# Computational Notebook: An Antibody Fv Against a Mycobacterial Response Regulator

This site poses a mixed chemical problem. Its helices offer small residues (A88, A92, S93) beside two acids, E65 and E89. Its loops, from V97 and G98 through G115 to G123, expose backbone groups that want hydrogen-bond partners, and hydrophobic L113 and L114 lie close by. A binder has to pack closely on the small residues, answer the acids and satisfy the loops at the same time.

The target is a response regulator from Mycobacteriaceae with a CheY-like receiver domain and an HTH DNA-binding domain; the sequence shown may cover only one of them. The binder is an antibody Fv, numbered sequentially along each chain. All structures and binding effects here are model predictions, and nothing has been tested at the bench.

Target sequence: MRCLIVDDSAVFVHAACHLLEHQGVTVVGVASTSEEASLRFAELRPDVTLVDVEFGDESGFDVAEQLHAIAPSAPLILVSTHIADHFAEMIASSPSVGFITKSGLTAEAILDLLGGSVEPQDGDRH

Starting heavy-chain and light-chain sequences: VH: QVQLVESGPALVKPTQTLTLTCSFSGFSLSTSNLGASWIRQPPGKALEWLALIYSSDKKRYSSSLKTRLTISKDTSKSQVVLTMTNMDPVDTATYYCARVAILDEYGHQGLDLWGRGTLVTVSS VL: QPVLTQPPSASGTPGQRVTISCSGSSSNIRYHAVSWYQQVPGTAPKLLIYGNNKRPSGVPDRFSGSKSATSASLAISGLQSEDEADYYCAAKDTIDYDLLVFGGGTKLTVL

Predicted complex (target, then binder):
């Protein structure tokens, strides 16, 4: 599973890369701005993209809309230090698959949210 | 005790605008994680989602019908209103109001409470 | 064009297990949560399954949901006469950003 992380927290990104790679998820890239996220997403064609709800002065919900416009079927997961109740309606109305707290982020949580798929679906680019 | 009730039934002429009111009791749409939705069902046919409004006033519409639909709420009156323009005989259906609830920590939702429905007939 | 495809009918006898399929695509069922609704003739629909496989309070555990790739399934074990109803799958679809798309429905007959 190839993962793109959209987050501007160096501490979180380092911890997430370390954890996910030990759990068999390859972090293929990191983006810290919406512009970088769009470029890296189109270039890398990840199997899943994790988008921080609030990163810097930018909204992760807006980034999710931008990435959706690039590839409407690609799975996006929203992440935050806050619980889902803060963002519940924005999560539900977004193009994302759903939400995981940063403290609950694991490869298992990603797979469960994606419907427990045995193999990532990425068309013929694999 | 907890319920939603659609206005009507209604008889509407082609080209006219339909206005439906959903009155709810036993809960409030000022509560986060809740919303209201409209769904219709032509006689003998499948359910069709029309529109949704959340407590925050965020709105979503069926892509095929969005130019004809407006959803709004009045939390002080415990009401949600659907307006549908340019009615046609093919729009004859039972129209349901339903509560939207966000049901788990992943943000998954469902229509967990439904009104009894109201028949809307479009005929000259 | 129906986005989610269901068989128009299914049947079983009391005590049997019946499955109802729902076929979708990468823009809906593949990654987005599936819900199921039961509609007894002459009544409003009722939420049966959400989040692919979760039951709201009051729904018996003989109802179960699952999905694989772009297909979802509702299973009913220990079939009872009151299970005779129409069943609809539903999911978000991201192609046109429809928060809810219903399948065509399956009429279950209990013989």
């Amino acid at each position: 599973m190839r993962c793109l992380i959209v987050d501007d927290s160096a501490v979180f990104v380092h911890a997430a890369c370390h954890l996910l790679e030990h759990q068999g998820v390859t972090v293929v890239g990191v983006a810290s701005t919406s512009e970088e996220a769009s470029l890296r997403f189109a270039e890398l064609r990840p199997d899943v993209t994790l988008v921080d709800v609030e990163f810097g002065d930018e909204s992760g919900f807006d980034v999710a809309e931008q990435l959706h416009a690039i590839a409407p079927s690609a799975p996006l997961i929203l992440v935050s230090t806050h619980i889902a109740d803060h963002f519940a309606e924005m999560i539900a109305s977004s193009p994302s698959v759903g939400f995981i707290t940063k403290s609950g982020l694991t490869a298992e949580a990603i797979l469960d949210l994606l419907g427990g798929s045995v193999e990532p679906q990425d068309g013929d680019r694999h | 005790q907890v319920q939603l009730v659609e206005s009507g039934p209604a008889l509407v002429k082609p080209t006219q605008t339909l206005t439906l009111t959903c009155s709810f009791s036993g809960f409030s749409l000022s509560t986060s994680n809740l919303g209201a939705s409209w769904i219709r069902q032509p006689p003998g046919k499948a359910l069709e989602w029309l529109a949704l409004i959340y407590s925050s006033d965020k709105k979503r519409y069926s892509s095929s019908l969005k130019t004809r639909l407006t959803i709004s709420k009045d939390t002080s009156k415990s009401q949600v209103v659907l307006t549908m323009t340019n009615m046609d005989p093919v729009d004859t259906a039972t129209y349901y109001c339903a509560r939207v609830a966000i049901l788990d920590e992943y943000g998954h939702q469902g229509l967990d409470l439904w009104g009894r429905g109201t028949l809307v007939t479009v005929s000259s | 064009q129906p986005v989610l495809t269901q068989p128009p009918s299914a049947s079983g006898t009391p005590g049997q297990r019946v499955t109802i399929s729902c076929s979708g695509s990468s823009s809906n069922i593949r990654y987005h949560a599936v819900s199921w609704y039961q509609q007894v003739p002459g009544t409003a629909p009722k939420l049966l399954i959400y989040g692919n496989n979760k039951r709201p309070s009051g729904v018996p555990d003989r109802f179960s949901g699952s999905k694989s790739a772009t297909s979802a399934s509702l299973a009913i074990s220990g079939l009872q006469s009151e299970d005779e109803a129409d069943y609809y799958c539903a999911a978000k679809d991201t192609i046109d950003y429809d928060l809810l798309v219903f399948g065509g429905g399956t009429k279950l007959t209990v013989l």

The starting design is the first incumbent. Each round tests a change against the incumbent of that moment.

## 1. Heavy-chain I102L

Heavy-chain I102, in CDR-H3, packs on target A88, E89 and A92. The replacement is leucine, equally hydrophobic but branched differently.

Predicted affinity falls, and I102 stays. L102 reaches D85 and A88 but loses E89 and A92, while light-chain Y97 and L99 each lose a serine contact. The likely reason is shape: leucine seems to fit this patch of small residues less well.

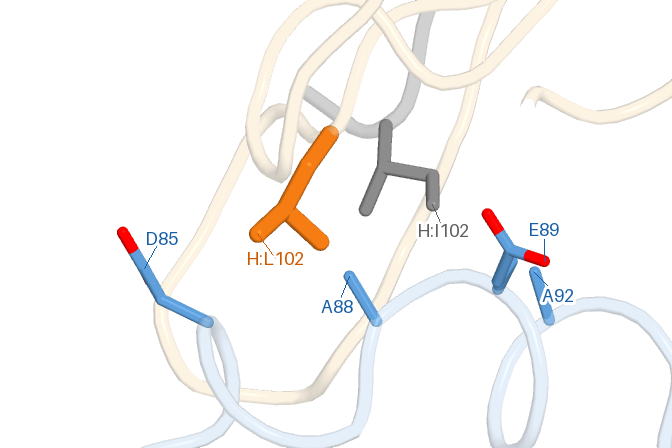
Heavy-chain I102L near target D85, A88, E89 and A92, with the old side chain in gray, the new one in orange and target residues in blue. Here and below, any dashes link polar atoms that lie close in one sampled model; the discussion ignores those that don't recur across predictions.

## 2. Heavy-chain S55G

Heavy-chain S55, in CDR-H2, hydrogen-bonds to target E89. Glycine removes the side chain altogether.

The predicted effect is neutral, and the incumbent keeps S55. G55 makes only slight contact with E89. Neighboring S56 also hydrogen-bonds to E89 in the starting model, which may be why the loss costs so little.

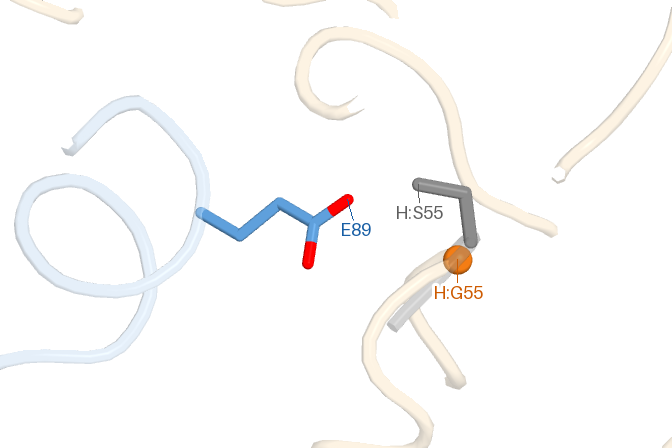
Heavy-chain S55G beside target E89.

## 3. Light-chain K92V

Light-chain K92, in CDR-L3, uses its side chain to hydrogen-bond to the backbone of target A92, S94 and S96. Valine is shorter and cannot form such bonds.

Modelled binding is essentially unchanged, so K92 remains. V92 has no lasting contact with the target, and light-chain Y97 also loses E65. The contacts alone would suggest a cost, and they do not explain why none is predicted.

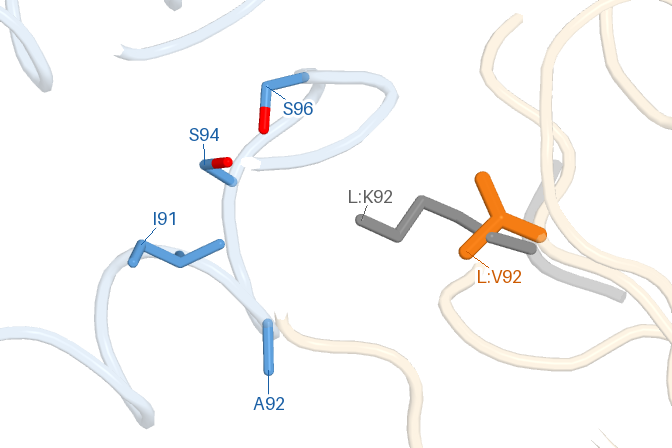
Light-chain K92V near target I91, A92, S94 and S96.

## 4. Light-chain S26R + S27M

Light-chain S26 and S27, in CDR-L1, graze target S73. The paired replacement brings in a long positive side chain and a long hydrophobic one.

The modelled interface deteriorates, and both serines stay. This happens even though R26 forms a salt bridge with E119, M27 packs on P72 and S73, and light-chain R30 gains hydrogen bonds to the loop backbone. Light-chain Y97 loses E65, but the same loss came without penalty in round 3, so the contacts leave this result unexplained. Nor can the two edits be separated.

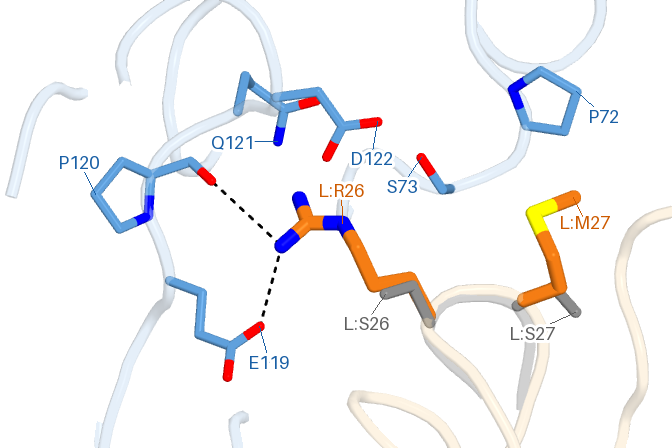
Light-chain S26R and S27M near target P72, S73, E119, P120, Q121 and D122.

## 5. Heavy-chain K58T

Heavy-chain K58, in CDR-H2, lays its long side chain against target S93. Threonine is shorter and uncharged.

Predicted affinity rises, and T58 is carried forward. T58 hardly meets S93, so no new contact accounts for the gain. One plausible inference is that a positive charge with no acidic partner in the model was of little use here.

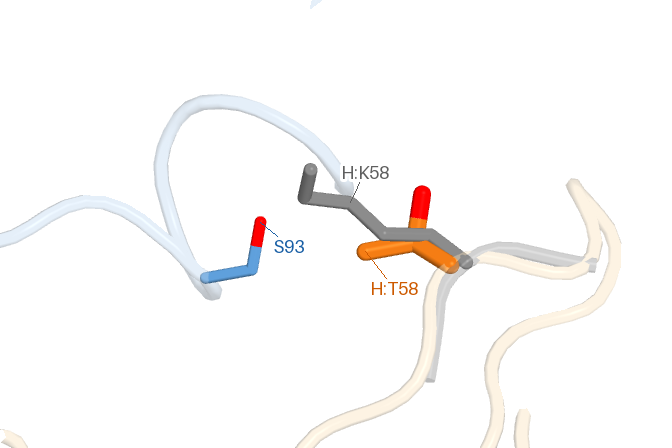
Heavy-chain K58T beside target S93.

## 6. Heavy-chain R60Y + light-chain L99P

Heavy-chain R60, in CDR-H2, packs on target S93 and hydrogen-bonds to its backbone. Light-chain L99, in CDR-L3, packs on the same serine. Tyrosine and proline take their places.

Predicted affinity falls sharply, and neither change is kept. Y60 still packs on S93 but loses the hydrogen bond, and P99 loses steady contact. The whole binder also shifts in the model, and heavy-chain I102 gives up E89 and A92. Losing arginine's charge and leucine's packing may both matter, but the pair does not show which dominates.

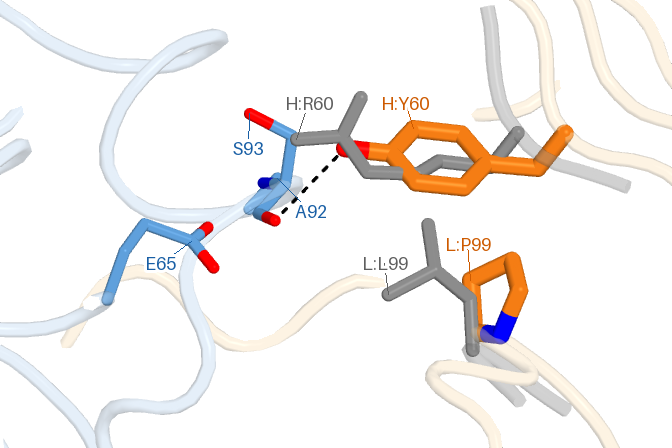
Heavy-chain R60Y and light-chain L99P near target E65, A92 and S93.

## 7. Light-chain D98A

Light-chain D98, in CDR-L3, has no steady contact with the target. Alanine removes its negative charge.

Predicted affinity holds level, and D98 stays. A98 makes no steady contact either. Heavy-chain N33 loses a backbone hydrogen bond to E89 and light-chain Y97 loses its packing on S94, yet neither loss registers as a cost. A residue this far from the target probably has little direct influence.

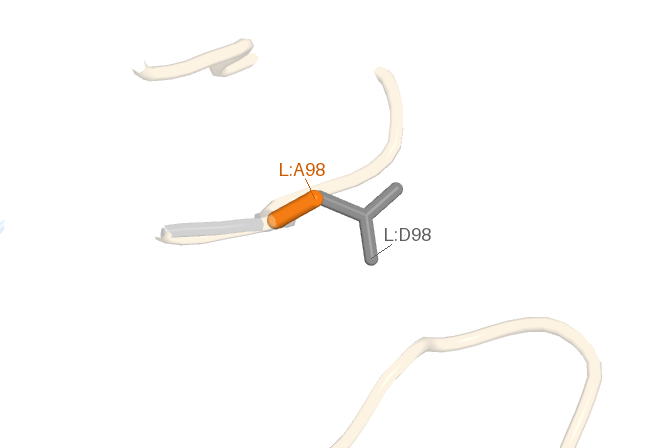
Light-chain D98A, with no target residue close enough to be drawn.

## 8. Heavy-chain Y54F + H108R

Heavy-chain Y54, in CDR-H2, packs on target E89 and S93. Heavy-chain H108, in CDR-H3, sits lightly against V97 and L113. Phenylalanine drops tyrosine's hydroxyl, while arginine is longer and positively charged.

The predicted effect is positive, and both replacements join the incumbent. F54 packs on E89 and A92, and R108 now packs on L113. The gain may come from a less polar ring beside A92, from the added reach of arginine, or from both; this round cannot divide the credit.

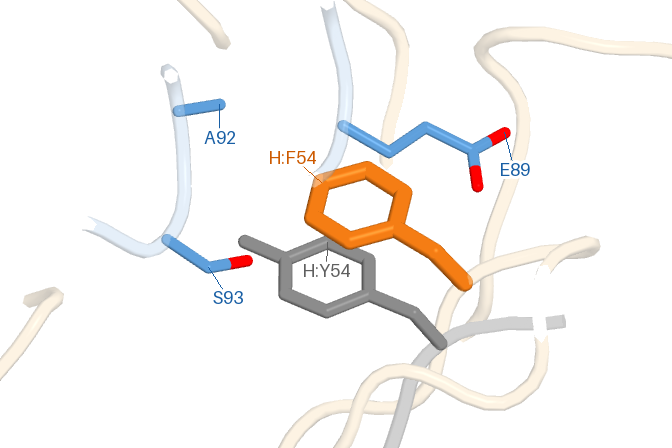
Heavy-chain Y54F near target E89, A92 and S93.

## 9. Heavy-chain Y106D + light-chain K92L

Heavy-chain Y106, in CDR-H3, shares a backbone-to-backbone hydrogen bond with target F99, packs on I100 and L113, and hydrogen-bonds to D112. Light-chain K92 again holds the backbone of A92, S94 and S96. Aspartate and leucine replace them.

Predicted affinity drops steeply, and the incumbent stands. The model does not settle on a reliable placement, so the new contacts cannot be read. Aspartate would put a negative charge near D112, a likely source of repulsion, but K92L could also contribute.

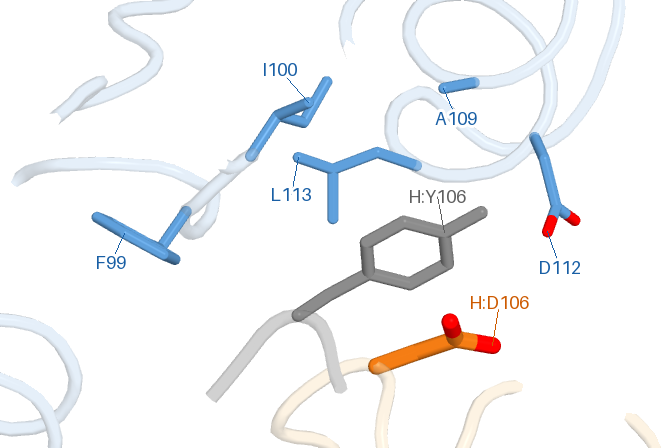
Heavy-chain Y106D laid onto the earlier design's pose, near target F99, I100, A109, D112 and L113.

## 10. Heavy-chain Y106N + Q109I

Heavy-chain Y106 is replaced again, this time by asparagine, which is polar but uncharged. Heavy-chain Q109, also in CDR-H3, lightly touches target A92 and becomes isoleucine.

The modelled interface improves, and both replacements are carried forward. N106 packs on G98 and L113, and its side chain hydrogen-bonds to the backbone of F99. I109 still only skims A92. A compact polar side chain may suit this exposed backbone, although the contribution of Q109I is not isolated.

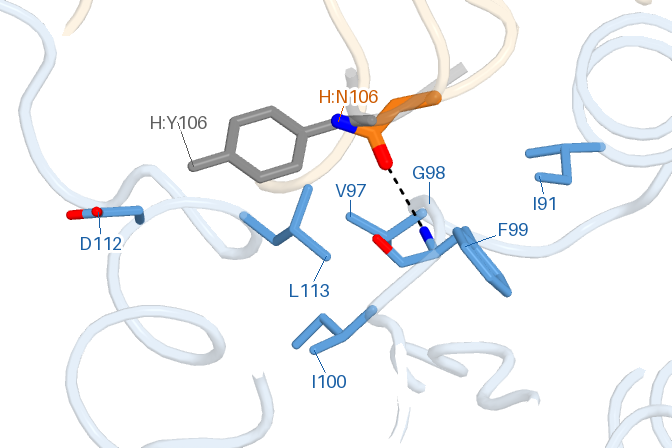
Heavy-chain Y106N near target I91, V97, G98, F99, I100, D112 and L113.

## 11. Light-chain H32R + K92L

Light-chain H32, in CDR-L1, packs on target V97. Light-chain K92 now hydrogen-bonds to the backbone of A92 and S94. Arginine and leucine come in together.

Predicted affinity is far lower, and both original residues stay. R32 keeps V97 and adds hydrogen bonds to the backbone of P95 and S96, whereas L92 has no steady contact. Leucine cannot replace lysine's polar bonds, but K92V lost them without penalty in an earlier background, so that loss alone is not a sufficient explanation.

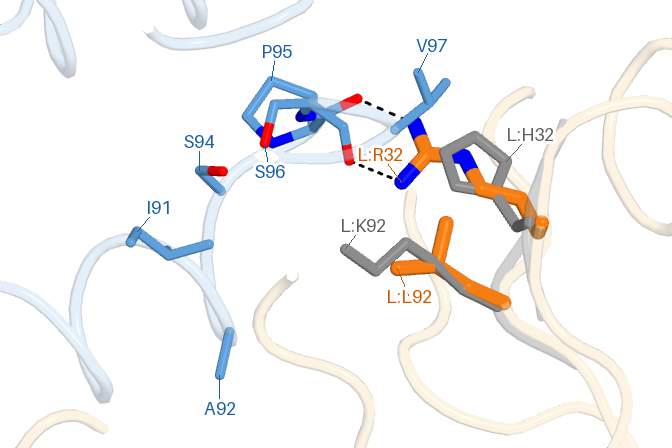
Light-chain H32R and K92L near target I91, A92, S94, P95, S96 and V97.

## 12. Light-chain K54V

Light-chain K54, in CDR-L2, brushes target Q121. Valine is shorter and uncharged.

No meaningful change in binding is predicted, and K54 stays. V54 touches Q121 just as lightly. Elsewhere, light-chain R17 gains a salt bridge with D124, while heavy-chain F54 loses S93. With so little contact before or after, this position probably matters little.

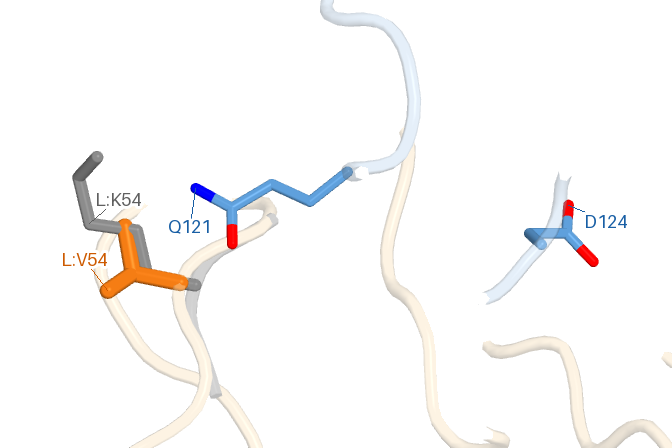
Light-chain K54V near target Q121 and D124.

## 13. Light-chain R30M + Y31I

Light-chain R30 hydrogen-bonds to the backbone of target L114, and neighboring Y31 packs on P75 and L114; both are in CDR-L1. Methionine and isoleucine replace them.

Predicted affinity is lower, and the incumbent is unchanged. M30 only grazes L114. I31 packs on S73, P75 and V97 but no longer on L114. The pair gives up arginine's polar bond and tyrosine's aromatic ring, and either loss could be responsible.

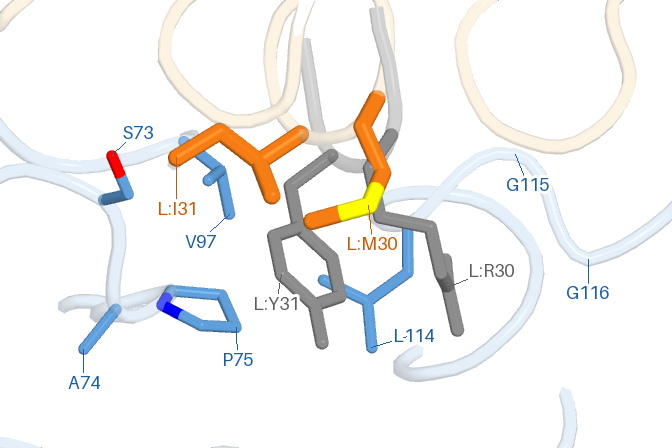
Light-chain R30M and Y31I near target S73, A74, P75, V97, L114, G115 and G116.

## 14. Heavy-chain F54H

Heavy-chain F54, carried since round 8, packs on target E89 and S93. Histidine keeps an aromatic ring but makes it more polar.

The predicted effect is negative, and F54 stays. H54 packs on E89 alone. Heavy-chain R60 gains a salt bridge with E65, yet this does not make up the difference. The more polar ring is probably less suited to packing here.

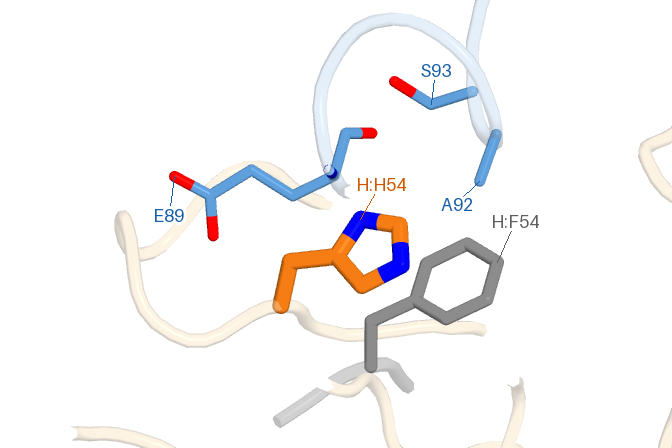
Heavy-chain F54H near target E89, A92 and S93.

## 15. Light-chain R55W

Light-chain R55, in CDR-L2, lightly touches target Q121 and D122. Tryptophan is large and aromatic.

Predicted affinity stays about where it was, and R55 is retained. W55 packs on Q121 and R125, while heavy-chain R60 loses its packing on S93. The added contact at this edge may simply be offset by that loss.

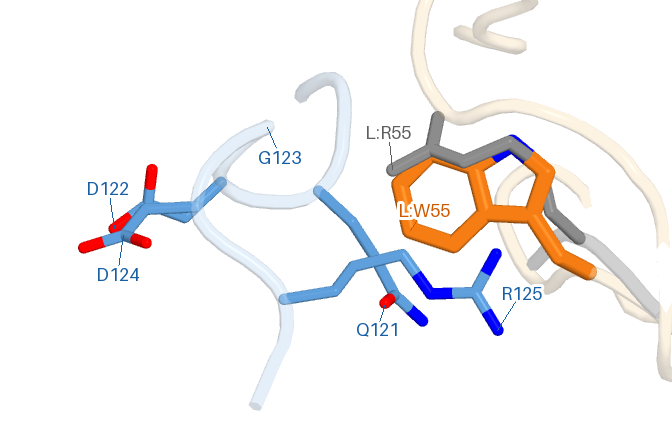
Light-chain R55W near target Q121, D122, G123, D124 and R125.

## The final design

The overall best is the incumbent from round 10. It carries heavy-chain K58T, Y54F, H108R, Y106N and Q109I, with the light chain unchanged. Its predicted affinity is far higher than that of the starting design.

Final heavy-chain and light-chain sequences: VH: QVQLVESGPALVKPTQTLTLTCSFSGFSLSTSNLGASWIRQPPGKALEWLALIFSSDTKRYSSSLKTRLTISKDTSKSQVVLTMTNMDPVDTATYYCARVAILDENGRIGLDLWGRGTLVTVSS VL: QPVLTQPPSASGTPGQRVTISCSGSSSNIRYHAVSWYQQVPGTAPKLLIYGNNKRPSGVPDRFSGSKSATSASLAISGLQSEDEADYYCAAKDTIDYDLLVFGGGTKLTVL

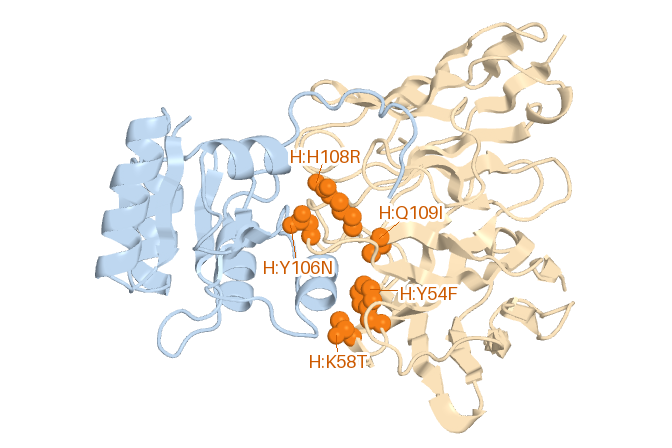
The whole final complex, with the target in pale blue, the binder in pale orange and the side chains that differ from the start as orange spheres.

## What this target wants from a binder

On the heavy chain, the predictions favor a snug hydrophobic side chain at 102, where isoleucine suits A88, E89 and A92 better than leucine. Position 54 favors a nonpolar aromatic ring: phenylalanine outperforms histidine directly, though its advantage over tyrosine was seen only alongside H108R. At 58, short and neutral threonine is favored over lysine. At 106, a neutral polar residue such as asparagine looks suitable and aspartate looks risky, but both came with partner edits.

On the light chain, R30 and Y31 are best kept together, joining a polar bond to L114 with aromatic packing. Heavy-chain R60 and light-chain L99 also deserve caution as a pair around S93. Light-chain K92 is less clear: valine is tolerated alone, while leucine appears only in two strongly unfavorable pairs.

Heavy-chain S55 and light-chain K54, R55 and D98 tolerate the changes tried. The broader lesson is to avoid counting contacts as gains in themselves: the new salt bridge in round 4 accompanied a weaker prediction, and threonine at heavy-chain 58 improved it while touching less.